Designing a minibinder against a Bacillaceae acetyltransferase (GNAT) domain-containing protein

Target sequence: MVEIKSAKVENYRIITELYEELIKEICEKTNTELNLPAKSQSLELCKQYLESETYKFFVAEIETEIVGFISVCSSYSLYAGGEFGVIQEFFVRPSYRSLKIGSMLLAKANEYGKQVGWKRLEVATPPLPQFDKSFVFYKNNGFIDGEGRKMKLEI

Starting binder: MYLVKLFDNDKGASDDEVLGSFEVTEEEFKEYADEYGLDYEKYTYLEIMYEYLRQNGFTDYVFSIYELN

Nothing here was measured: all structures and effects on binding are a model's predictions.

1. What is the expected effect of K11→F + A13→G + S14→N + Y45→R on the starting design? Binder K11 rests against target F90 and F137, A13's backbone hydrogen-bonds to target K133, S14 grazes that lysine, and Y45 has no steady partner. Predicted binding is comparable, so the start remains the running best. F11 adds packing with target S134 and Y138, but binder D10 loses its bond to target S103, possibly offsetting the gain.

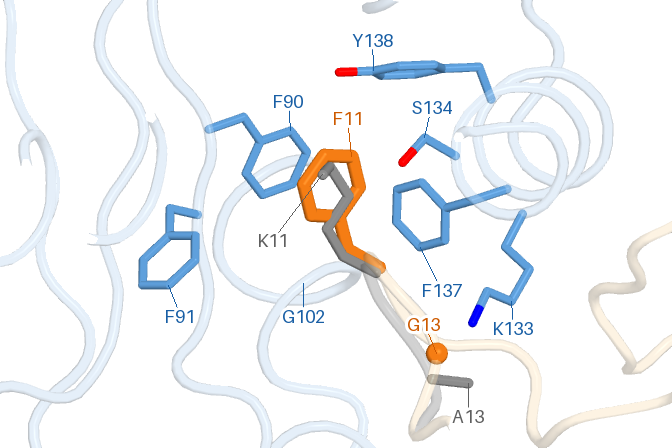
K11→F and A13→G near target F90, K133 and F137, with old side chains gray, new ones orange and target residues blue. Throughout, dashed lines are the polar contacts of just the one model drawn; only those that persist from model to model count as bonds in the text.

2. Does G12→E gain or lose affinity? This binder loop glycine only hydrogen-bonds through its backbone to target R97. The variant gains predicted affinity and becomes the running best. E12 keeps that bond, forms a salt bridge with target K29, hydrogen-bonds to S134 and lies against R97, F131 and K133. These additions probably outweigh repulsion from nearby target E25.

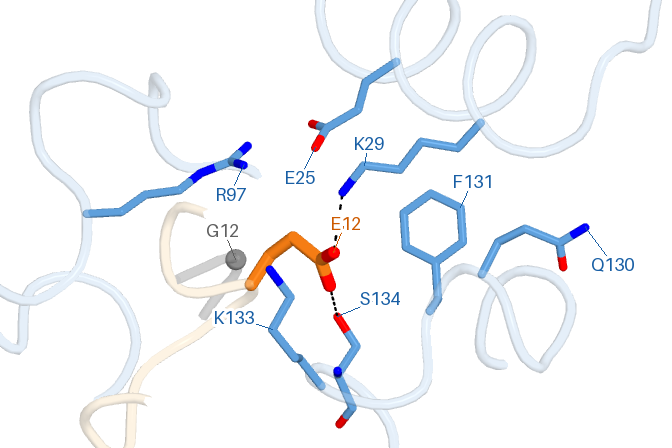
G12→E among target E25, K29, R97 and S134.

3. Does K11→E + E12→R + D15→N + E17→S build on the running best or undermine it? Binder K11 contacts target F90, S134 and F137; E12 and D15 pair with target K29 and K133 respectively; E17 brushes target S98. The variant severely undermines predicted binding. R12 pairs with target E25 but sits near positive R97, both earlier salt bridges vanish, and binder N9 and D10 lose hydrogen bonds. The original charge arrangement seems better suited here.

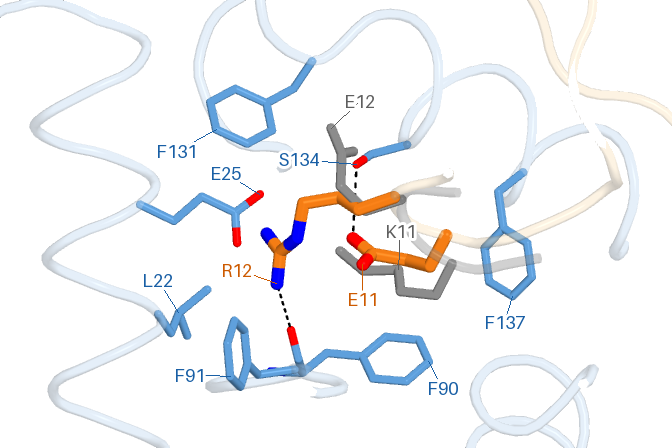
K11→E and E12→R near target E25, F90 and S134.

4. Is D10→W + K11→W likely to raise or lower affinity? Binder D10 hydrogen-bonds to the target backbone from K100 to S103, while K11 lies against target F90 and F137. Affinity is expected to fall. Both tryptophans find broad hydrophobic contact, but D10's bonds disappear. A carboxylate suits a run of backbone amides, and bulk apparently cannot compensate.

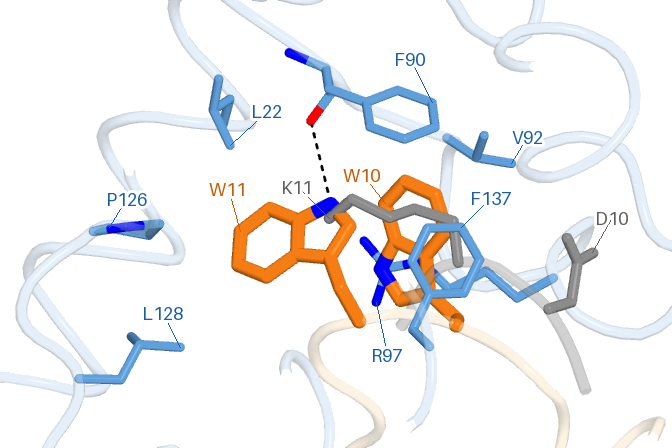
D10→W and K11→W among target L22, F90, V92 and F137.

5. Is S14→G + E17→V an improvement or a regression? Binder S14 hydrogen-bonds to target P94's backbone, and E17 skims target S98. The model predicts a regression. Neither new residue makes firm contact, and binder E12 loses its bond to target S134's backbone. Glycine may loosen the binding loop.

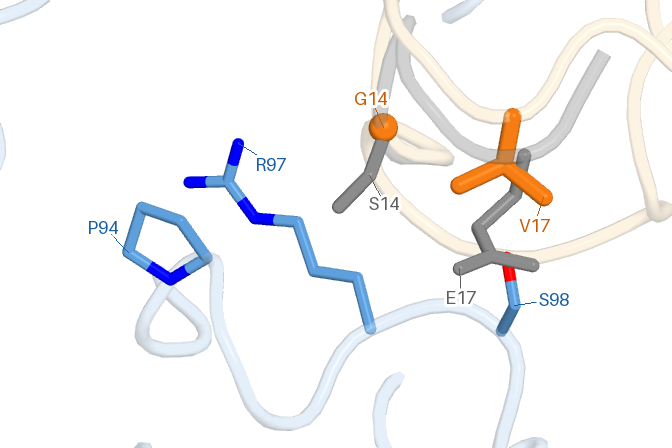
S14→G and E17→V beside target P94, R97 and S98.

6. How should E12→S + A13→G compare with the running best? Binder E12 engages target K29, R97, F131, K133 and S134, and A13's backbone bonds to target K133. Binding is predicted to be impaired. S12 touches only target K133, whose salt bridge shifts from binder D15 to D16. G13 retains the backbone bond, so losing glutamate's reach and charge is the likelier cause.

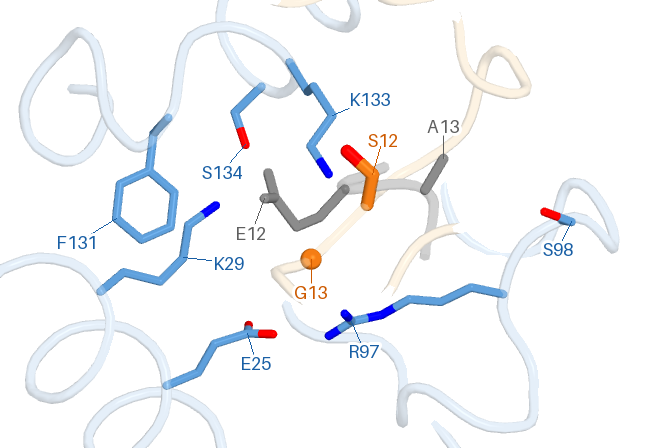
E12→S and A13→G near target K29, K133 and S134.

7. Does affinity rise or fall with L46→I + Y50→F + F63→Y + I65→V? Binder L46 meets target D132 and F135; Y50 meets target V136 and K139 and hydrogen-bonds to N140. Binder F63 touches target V136, and I65 grazes target D132. Computed affinity falls. I46 and Y63 keep their partners and V65 gains a backbone bond, but F50 loses the V136 contact and N140 bond. The missing hydroxyl is a plausible cause, though it is not isolated.

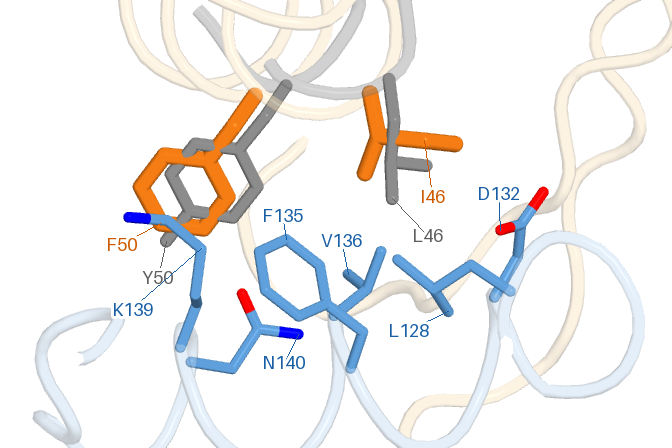
L46→I and Y50→F against target D132, F135, V136 and N140.

8. Does K11→Y + S14→N weaken or strengthen the running best? Binder K11 contacts target F90, S134 and F137, and S14 bonds to target P94's backbone. The pair strengthens predicted binding and is carried forward. Y11 hydrogen-bonds to target F90's backbone and nestles among F90, F137 and Y138, while N14 adds packing against target P94 and R97. Tyrosine may suit this aromatic pocket by offering both a ring and a hydroxyl, but either replacement could be responsible.

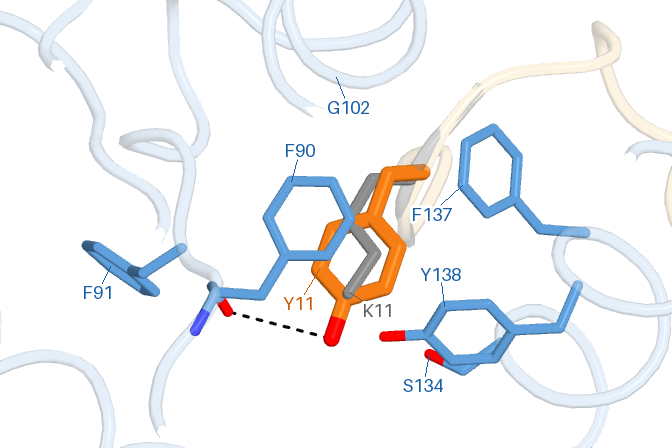
K11→Y among target F90, F137 and Y138.

9. Is Y11→W + Y50→D + D60→K + F63→S likely to gain or lose affinity? Binder Y11 occupies the aromatic pocket, Y50 and F63 cover target V136, and D60 just reaches target K100. A large loss is predicted, and the model cannot place the binder reliably. Stripping aromatic cover from the target helix may contribute, but there are no dependable contacts to confirm it.

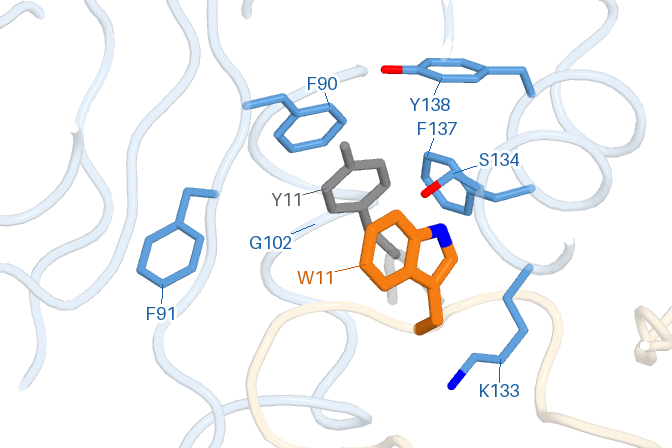
Y11→W, laid onto the earlier design's pose, near target F90, F137 and Y138.

10. Is Y11→K + E47→Y a step forward or back? Binder Y11 sits against target F90, F137 and Y138, while E47 lies near the like-charged target D145. Neither: predicted binding is on par, and the running best stands. K11 touches target F90 and F137 and bonds to S134; Y47 only brushes target K139. Lysine may serve adequately here, or relief of repulsion may mask its cost.

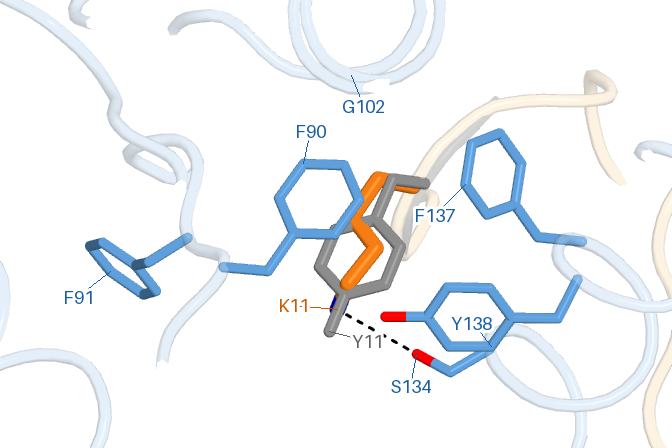
Y11→K near target F90, S134 and F137.

11. What outcome is expected for F7→L + E12→D + E17→V + V62→A? Binder F7 leans on target K133, E12 links target K29 and S134, E17 skims target S98, and V62 meets target K133, V136 and F137. Modelled binding is greatly impaired, with no trustworthy placement. Shorter side chains at 7, 12 and 62 may fall short of their partners, though their effects cannot be separated.

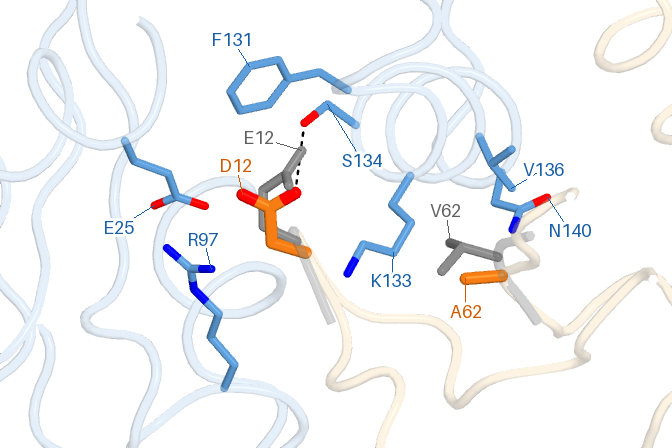
E12→D and V62→A near target K133, S134 and V136.

12. Does L46→F lose or gain affinity? This leucine, on the binder's second helix, rests against target D132 and F135. The variant loses predicted affinity. F46 also reaches target V136, but binder Y50 loses its bond to target K139, and binder I65 its backbone bond to target D132. The larger ring may nudge the surfaces apart.

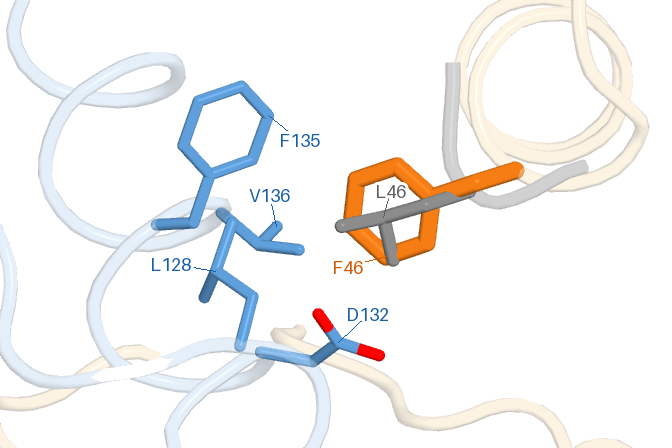
L46→F against target D132, F135 and V136.

13. Does A13→G + G20→E + D34→E + Y66→E undermine the running best or build on it? Binder A13's backbone bonds to target K133; the others make no lasting target contact. The variant builds on it in the predictions and becomes the running best. G13 touches the target only lightly, and binder Y11 trades target F137 and Y138 for F91, V92 and R97. Loop flexibility or added negative charge might help, but the contacts do not clearly explain the gain.

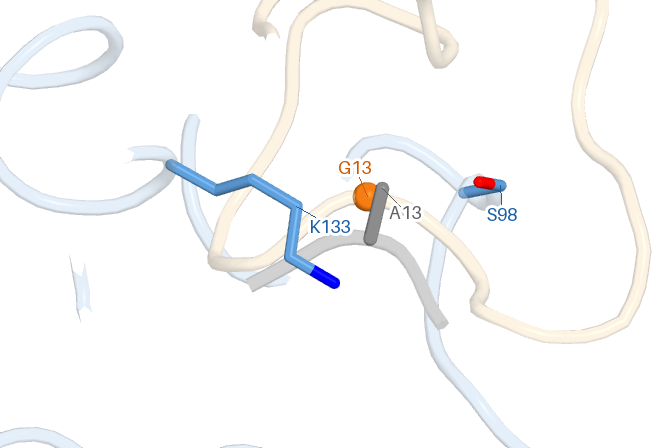
A13→G beside target S98 and K133.

14. Is L46→G likely to increase or reduce affinity? Binder L46 still sits against target D132 and F135. A reduction is predicted. G46 scarcely reaches D132, and hydrogen bonds from binder Y50 to target N140 and binder I65 to target D132 disappear. Glycine probably leaves a gap and may destabilize the helix.

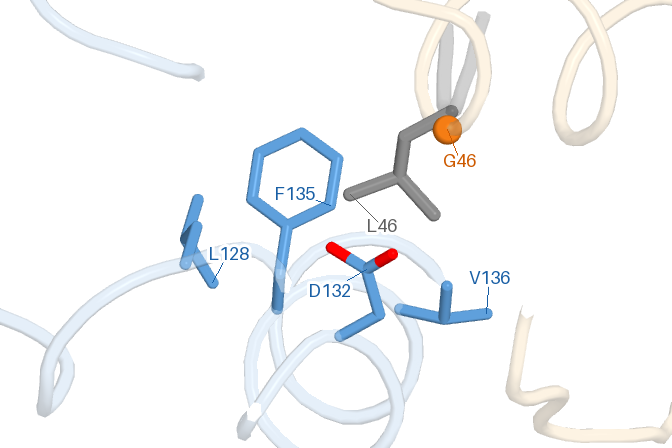
L46→G near target D132 and F135.

15. Is G13→Y + L46→R a regression or an improvement? Binder G13 lightly touches target R97, S98 and K133, while L46 covers target D132 and F135. It is a large predicted regression, leaving the binder's placement uncertain. Tyrosine may crowd the loop, and arginine may fit poorly in leucine's place; neither is tested alone.

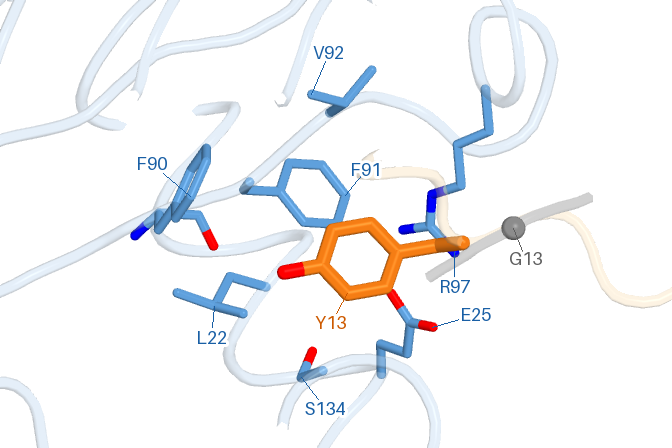
G13→Y, laid onto the earlier design's pose, near target F90, V92 and R97.

16. How is D15→T expected to affect binding? In the binder's loop, D15 forms a salt bridge with target K133. Predicted binding is impaired. T15 merely grazes target R97 and K133, and binder N14 loses its packing against R97. Losing the charge pair is the likely reason.

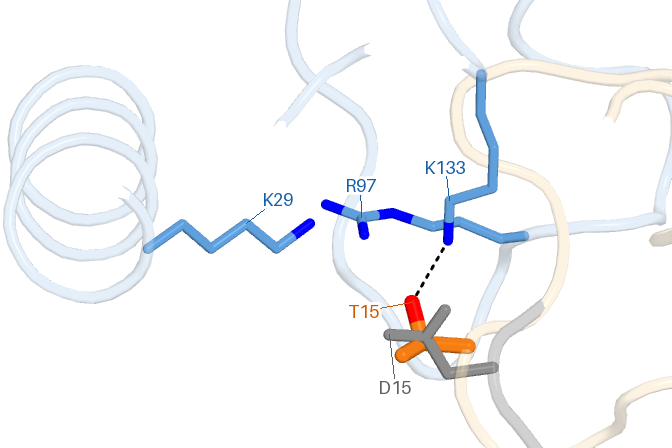
D15→T near target K29, R97 and K133.

The best design overall is variant 13, which carries K11→Y + G12→E + A13→G + S14→N + G20→E + D34→E + Y66→E. Its interface is modelled with confidence, and it is predicted to bind far better than the start.

Final binder: MYLVKLFDNDYEGNDDEVLESFEVTEEEFKEYAEEYGLDYEKYTYLEIMYEYLRQNGFTDYVFSIEELN

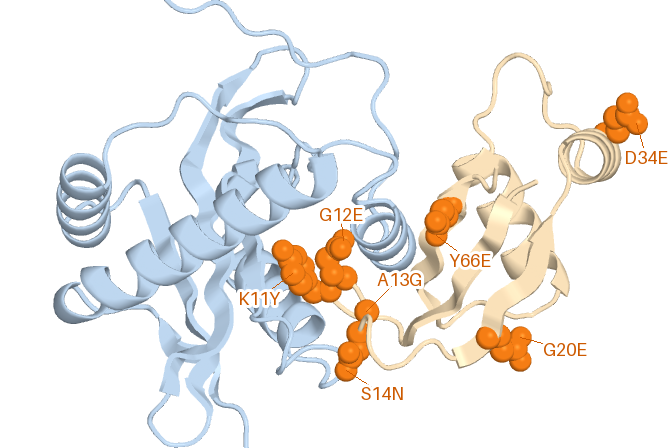
The final complex, with the target pale blue, the binder pale orange and side chains that differ from the start as orange spheres.

The predictions favor a binder loop with well-placed acids: D10 for the target's K100–S103 backbone, E12 for target K29 and S134, and D15 for target K133. Single replacements support E12 and D15 most directly. Position 11 suits a side chain that can lie against target F90. Tyrosine, together with N14, is carried forward, although variants with lysine or phenylalanine keep pace.

Along the target's D132–N140 helix, the model favors a medium-sized hydrophobic residue at binder position 46, where leucine beats both phenylalanine and glycine. Grouped replacements also suggest keeping binder Y50 for its ring and hydroxyl, and F7, V62 and F63 for packing. The predictions argue against shortening or neutralizing the loop's key acids, stripping this hydrophobic cover, or adding bulk at the expense of existing hydrogen bonds.